# Redesigning a minibinder for an Anoxybacillus transcriptional regulator

The starting design is a 75-residue helical minibinder that lies against its target mainly through helices 1 and 2. The target sequence comes from an AraC-family two-component transcriptional regulator of an unclassified Anoxybacillus.

Target sequence: MKLLIAERDHHERIALEWLISAYSLPISSVLTASTLSKTMELLEKEAPDILYIELDMVPSENWGRMTRYVKSFCRRIITVTAEATFVRAKQALEWQSVDLLIKPIEPVKN

Starting binder: DREDEYIKRLVEAVAPVFEEAGRERGYTLAETLRIHFAFVIAQLRQVPNIEELSEEEFDAWLEERRELAREFARR

Predicted starting complex, target first:
């Protein structure tokens, strides 16, 4: 399976790659993107099987275009956000995301 | 490069904790992954310049993380 990781934080991208390795997940190719434009480029060019994307990197003015790209070029979507809001939940549902992950905000507890 | 190695060691050091907790509680693989990843992200946010730790500082920090992971998994 081909995975695209659309995440701005370098440490979080590295952690996800090692987590894939630690659990021996069936991912044969990992692509990374730290900007919206690179994410869209790789979606179109590579048509990854799974997209992992932080919703916080998608500006509202790009939402409609991004929605079309996601629905056209990948099969499964995992969304992640630092904002546990109703808007983010609705956005994840709109994309038929298989999961919406909430980034930790309180590091002492997590 | 040090950054990459330190993050690898964090992920691997706490993986047994979350795998064991998942078995005890009947978590699916997906649930275990979610908890493990959430914990790792939380730790990395506390130390944004993790690569600046010496090997000794990192080893001590990592041992503390194993214990915190056990507490995190209990909730």
């Amino acid at each position: 399976m081909k995975l695209l990781i659309a995440e701005r934080d370098h440490h979080e991208r590295i952690a996800l790659e090692w987590l894939i390795s630690a659990y021996s997940l069936p991912i044969s190719s990992v692509l990374t993107a730290s900007t919206l434009s690179k994410t869209m480029e790789l979606l179109e060019k590579e048509a990854p099987d799974i997209l992992y994307i932080e919703l916080d990197m998608v500006p509202s003015e790009n939402w409609g275009r991004m929605t079309r790209y996601v629905k056209s070029f990948c099969r499964r979507i995992i969304t992640v956000t630092a904002e546990a809001t109703f808007v983010r939940a609705k956005q994840a549902l709109e994309w038929q995301s298989v999961d919406l992950l909430i980034k930790p905000i309180e590091p002492v507890k997590n | 490069d040090r950054e990459d190695e330190y993050i690898k060691r964090l992920v691997e050091a706490v993986a047994p904790v979350f795998e064991e907790a998942g078995r005890e509680r009947g978590y699916t693989l997906a649930e275990t992954l979610r908890i493990h990843f959430a914990f790792v992200i939380a730790q990395l946010r506390q130390v944004p310049n993790i690569e600046e730790l010496s090997e000794e500082e990192f080893d001590a920090w990592l041992e503390e993380r194993r214990e915190l992971a056990r507490e995190f998994a209990r909730r």

Binder helix 1 follows the target helix running from His10 to Tyr23. Binder helix 2 shares target Leu19 and Tyr23 with it, then extends toward target Tyr52 and the loop containing Pro104 and Pro107.

All structures and outcomes here are computed predictions, untested by experiment. Each mutant is built from and compared with the baseline, the best design so far. Substitutions always refer to the binder.

## Mutant 1

Problem: What do H36M, F37M and Q46F do in helix 2?

Solution: The mutant ranks far worse and is dropped. In the baseline, binder His36 hydrogen-bonds to target Tyr23, binder Phe37 sits among target Ala15, Leu16, Leu19 and Tyr52, and binder Gln46 bonds to the target Pro107 backbone. The mutant cannot be placed reliably, so its contacts are unknown and no single substitution can be blamed.

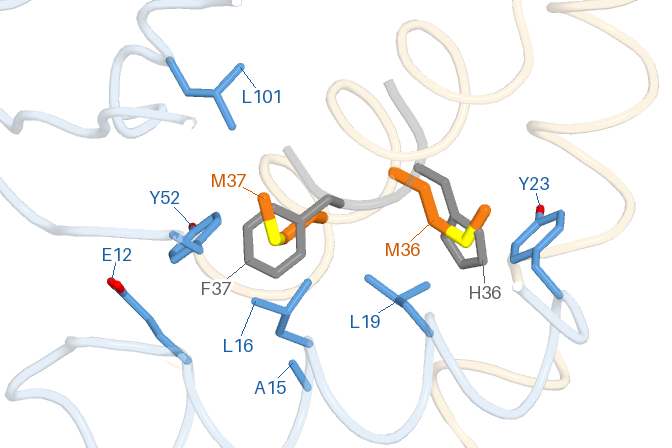
F37M and H36M near target Leu19, Tyr23 and Tyr52, with old side chains gray, new ones orange and target residues blue. The close-ups each come from a single predicted structure, whose polar contacts are dashed; the description keeps to bonds found in a majority of the models.

## Mutant 2

Problem: How do D4E and E19G in helix 1 fare with L33Q in helix 2?

Solution: Predicted binding is greatly reduced, and the baseline stays. No dependable arrangement emerges. Binder Asp4 had hydrogen-bonded to target Trp18, while binder Glu19 and Leu33 flanked target Tyr23. Glycine and a polar glutamine may cover that ring poorly.

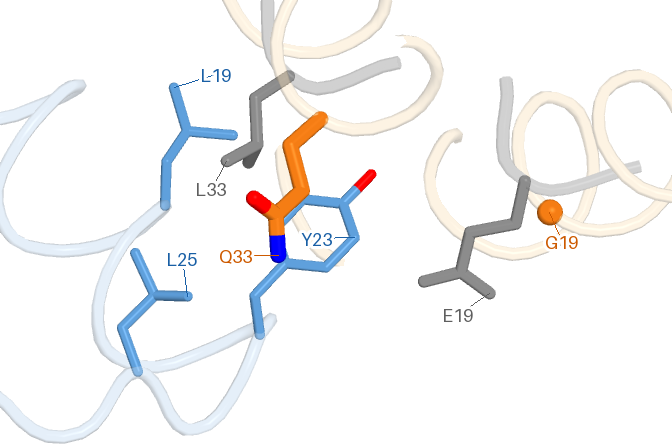
L33Q and E19G beside target Leu19, Tyr23 and Leu25.

## Mutant 3

Problem: What follows from A42T in helix 2?

Solution: Predicted binding is essentially unchanged, so alanine stays. Binder Ala42 rests against target Pro104 and Pro107, whereas threonine only grazes Pro104. Those contacts appear to contribute little.

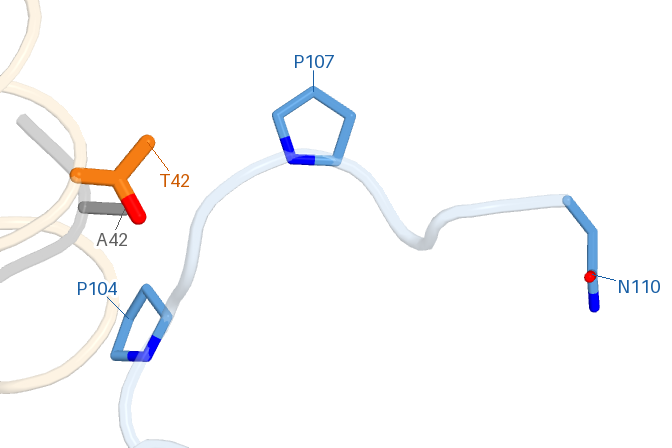
A42T near target Pro104, Pro107 and Asn110.

## Mutant 4

Problem: How do E19K in helix 1 and I41L in helix 2 compare with the baseline?

Solution: The pair ranks better and is carried forward. Binder Lys19 stays against target Tyr23 and adds a hydrogen bond to the target Ala22 backbone. Binder Leu41 touches target Glu12 and Pro104, as isoleucine did. Either the new bond or leucine's different branching could account for the gain.

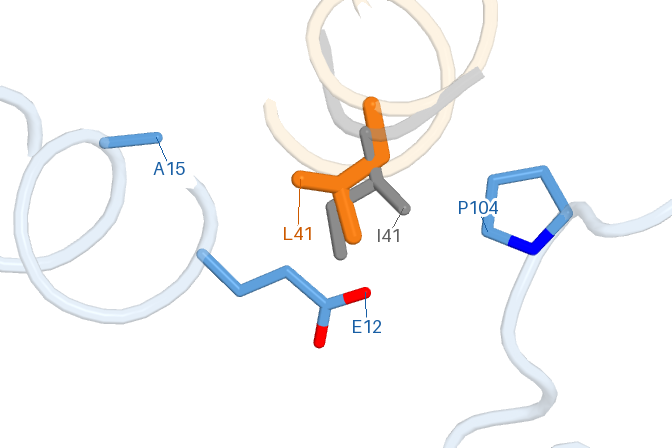
I41L beside target Glu12, Ala15 and Pro104.

## Mutant 5

Problem: What happens when E3D shortens an acidic side chain in helix 1?

Solution: The ranking hardly moves, and the baseline stands. Binder Glu3 hydrogen-bonds to target His11, while aspartate bonds to target His10 instead. Exchanging histidine partners looks like an even trade, although helix 2 contacts also shift.

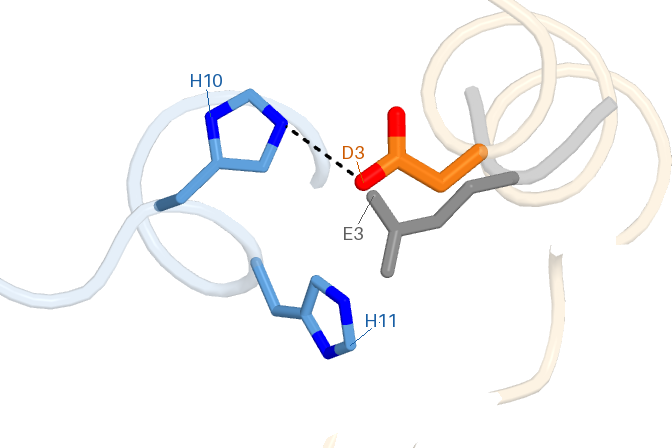
E3D next to target His10 and His11.

## Mutant 6

Problem: What comes of I7F and K8R in helix 1 with L41D in helix 2?

Solution: The combination is expected to hurt badly and is discarded. Its position on the target is uncertain. Binder Ile7 had fitted against target His11, Ile14 and Ala15, where phenylalanine may be too bulky, and binder Asp41 might repel target Glu12. Position 8, previously against target Trp18, keeps its charge.

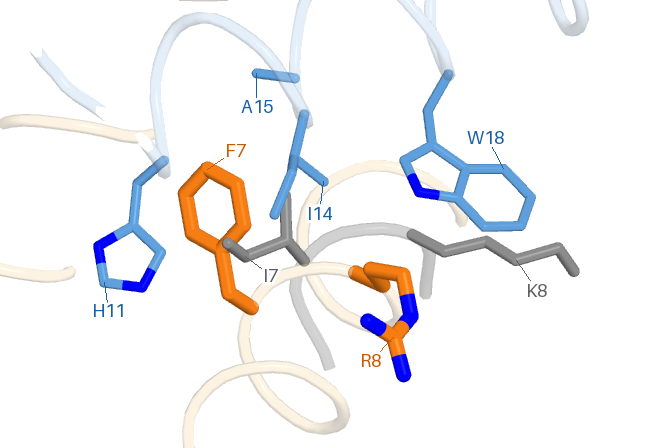
I7F and K8R near target His11, Ile14, Ala15 and Trp18.

## Mutant 7

Problem: How does D4E in helix 1 fare alongside F37V in helix 2?

Solution: Predicted binding is reduced, so neither is kept. Binder Val37 reaches target Leu16 and Leu19 but loses phenylalanine's contacts with target Ala15 and Tyr52. Binder Glu4 lacks aspartate's hydrogen bond to target Trp18. Either loss could matter.

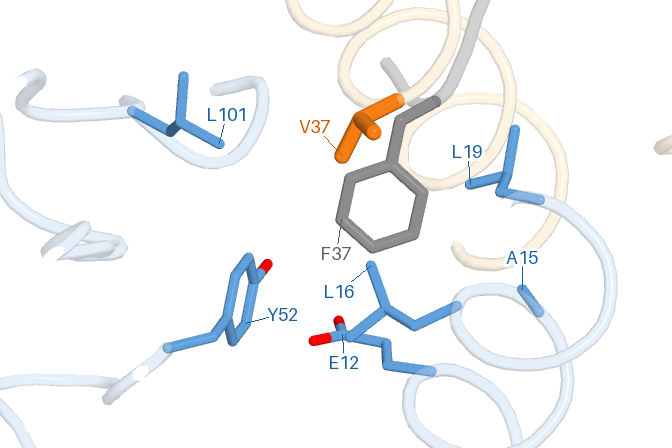
F37V among target Ala15, Leu16, Leu19 and Tyr52.

## Mutant 8

Problem: What is the effect of K19E in helix 1 with A38R in helix 2?

Solution: The mutant ranks about level, leaving the baseline in place. Binder position 19 gives up its bond to target Ala22, while binder Arg38 reaches beyond alanine to hydrogen-bond with the target Ile102 backbone. The effects may cancel, or both may be small.

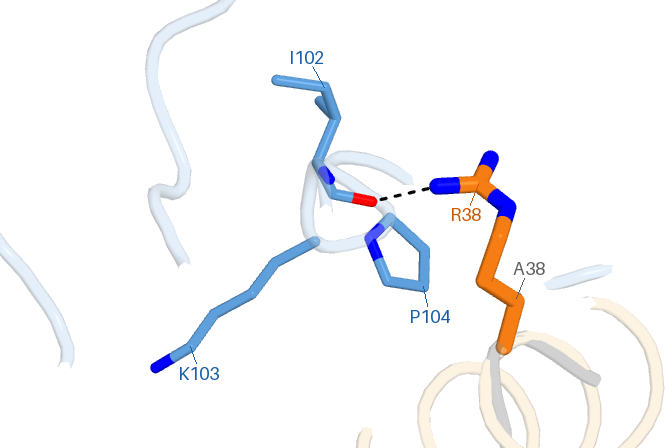
A38R beside target Ile102, Lys103 and Pro104.

## Mutant 9

Problem: What do E3H and V11W do in helix 1?

Solution: They rank far worse and are dropped. No trustworthy placement results. Binder Val11 had nestled against target Trp18 and Leu19, where tryptophan plausibly lacks room. Replacing binder Glu3 may also cost its bond to target His11.

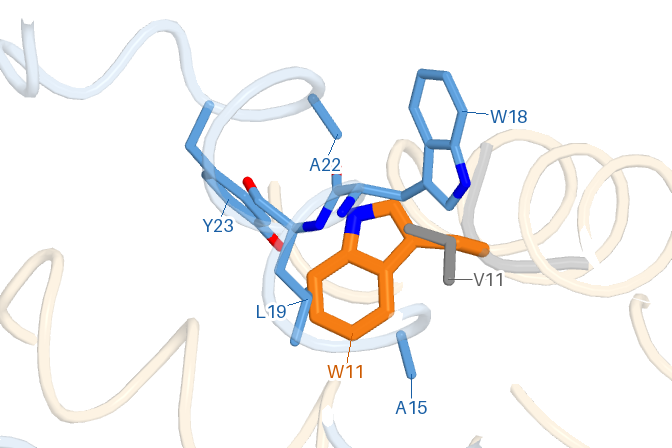
V11W, overlaid on the earlier design's pose, near target Ala15, Trp18 and Leu19.

## Mutant 10

Problem: How do K8R in helix 1 and F37R in helix 2 fare?

Solution: Predicted binding is improved, and both join the baseline. Binder Arg8 lies against target Trp18, as lysine did. Binder Arg37 keeps target Leu19, trades Ala15 and Leu16 for Leu101, and hydrogen-bonds to Tyr52. Its hydrocarbon stem and polar tip may suit this mixed surface, though neither substitution is tested alone.

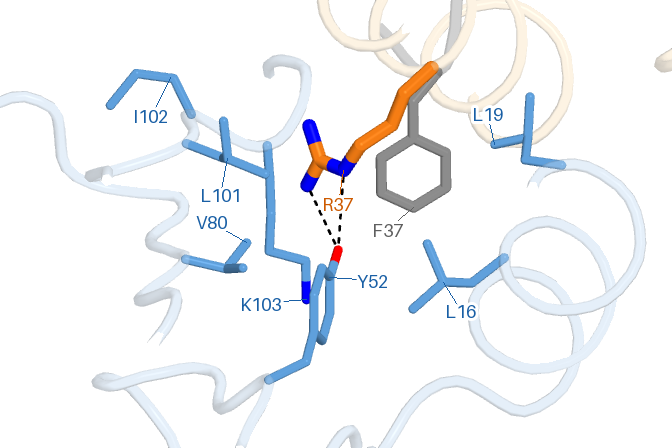
F37R among target Leu16, Leu19, Tyr52 and Leu101.

## Mutant 11

Problem: What results from E3D and D4R in helix 1 plus L33I in helix 2?

Solution: Together they are expected to help, and all are kept. Binder Arg4 retains contact with target Trp18, covers Ile14 and forms a salt bridge with Glu17, which aspartate could not do. Binder Asp3 keeps the hydrogen bond to target His10 but not His11. Binder Ile33 stays on target Tyr23 and exchanges Leu19 for Leu25. The salt bridge is a plausible contributor, but its effect is not isolated.

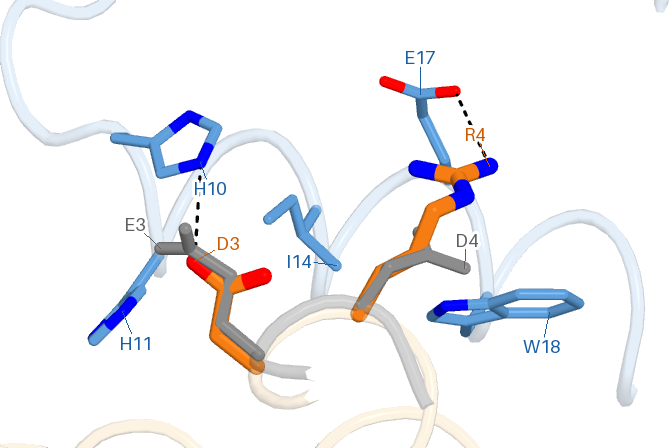
E3D and D4R along target His10, His11, Ile14, Glu17 and Trp18.

## Mutant 12

Problem: What happens when K19Q removes a charge from helix 1?

Solution: Predicted binding is about the same, and lysine remains. Binder Gln19 still leans on target Tyr23 but lacks the bond to target Ala22, suggesting that this bond is dispensable.

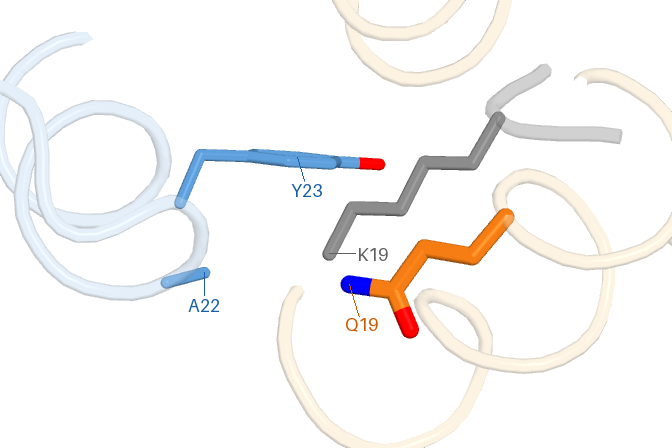
K19Q beside target Ala22 and Tyr23.

## Mutant 13

Problem: How does helix 2 respond to T32S and L41F?

Solution: The mutant ranks worse and is set aside. Lacking threonine's methyl group, binder Ser32 scarcely reaches target Tyr23. Binder Phe41 adds target Ala15 and Leu16 to leucine's contacts. Poorer cover of the tyrosine, or crowding by phenylalanine, may outweigh that extra contact.

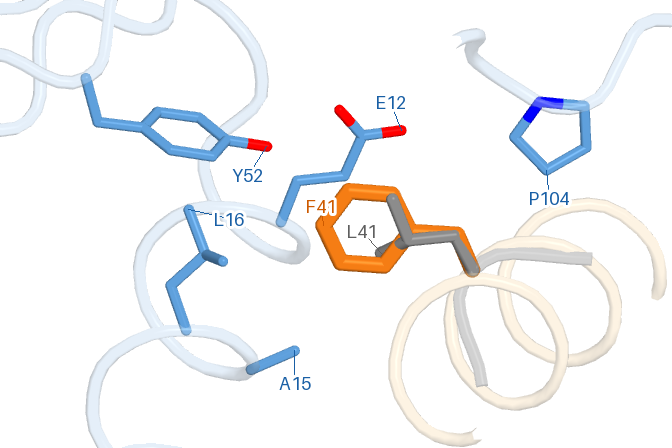
L41F near target Glu12, Ala15, Leu16 and Pro104.

## Mutant 14

Problem: What does I7T in helix 1 do with L29I and I33Y in helix 2?

Solution: Predicted binding falls sharply, so the baseline holds. Binder Thr7 loses isoleucine's contacts with target His11 and Trp18. Binder Ile29 only brushes target Tyr23, and binder Tyr33 swaps target Leu25 for Leu19. Looser nonpolar packing is a likely cause, but the blame cannot be divided.

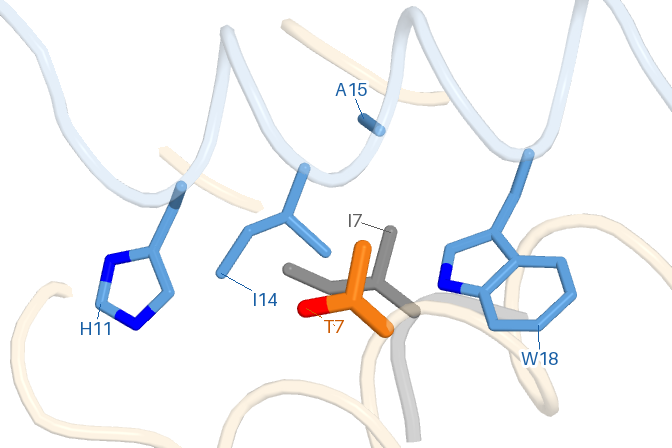
I7T beside target His11, Ile14, Ala15 and Trp18.

## Mutant 15

Problem: What is the effect of I35N in helix 2?

Solution: It ranks better and becomes the baseline. Binder Ile35 had no consistent target contact. Asparagine meets target Pro107 and Val108 and hydrogen-bonds to the Val108 backbone. Binder Glu31 and Arg34 also engage this loop, with Arg34 giving up its salt bridge to target Asp99. A small amide seems well suited to the loop's available backbone.

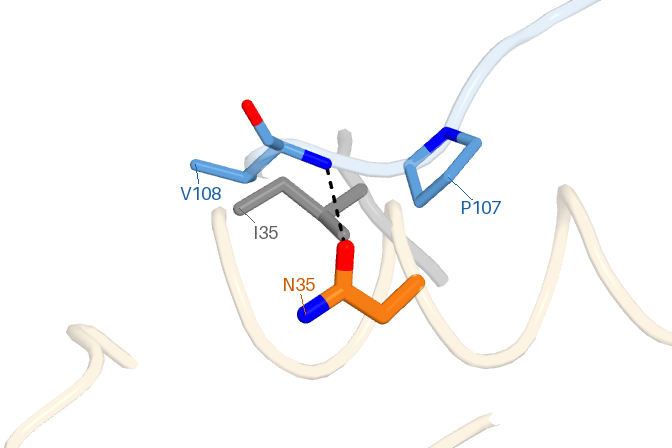
I35N next to target Pro107 and Val108.

## Mutant 16

Problem: What happens when R37E reverses a charge in helix 2?

Solution: It ranks far worse, and arginine stays. In the current baseline, binder Arg37 forms a salt bridge with target Glu12. Glutamate still touches target Leu19 and bonds to Tyr52, but loses that bridge, and binder Arg34 releases the target loop. An acid near target Glu12 is the likely problem.

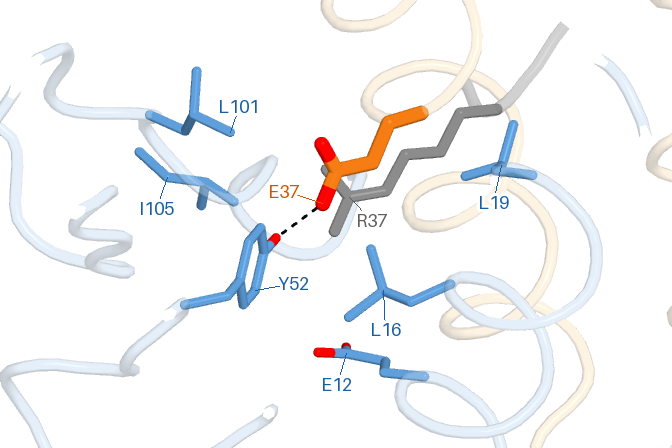
R37E among target Glu12, Leu19, Tyr52 and Ile105.

## What this target wants

The best design is mutant 15, which ranks far better than the start and has a confidently predicted interface. It carries E3D, D4R, K8R, E19K, L33I, I35N, F37R and I41L.

Final binder: DRDREYIRRLVEAVAPVFKEAGRERGYTLAETIRNHRAFVLAQLRQVPNIEELSEEEFDAWLEERRELAREFARR

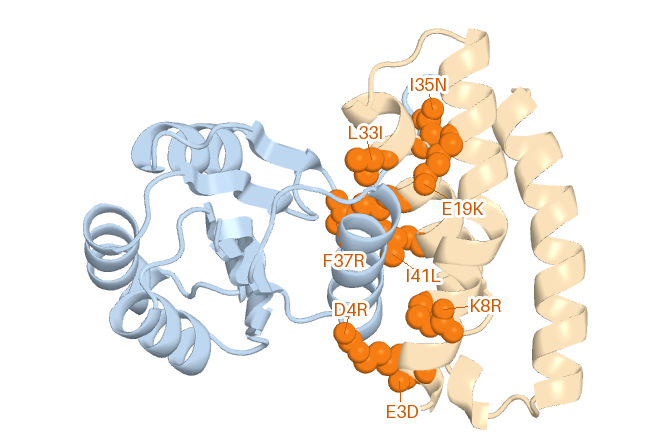
The final complex, with the target pale blue, the binder pale orange and side chains that differ from the start as orange spheres.

Along the target helix, the predictions favor aliphatic side chains at binder positions 7 and 11, with arginines at 4 and 8 against target Trp18 and the former paired with target Glu17. They also favor keeping target Tyr23 enclosed by binder Leu29, Thr32, Ile33 and the hydrogen-bonding His36, and leucine at binder position 41. These preferences are inferred from grouped substitutions.

The clearest single-position evidence favors arginine over glutamate at binder position 37, near target Glu12 and Tyr52, and asparagine at binder position 35 to bond with the target loop's backbone. Binder positions 3, 19 and 42 tolerate modest changes.

The predictions argue against an acid at binder position 37. Less certainly, they disfavor aromatic bulk at 7, 11 or 41, an acid at 41, smaller side chains at 7 or 37, and thinner cover around target Tyr23.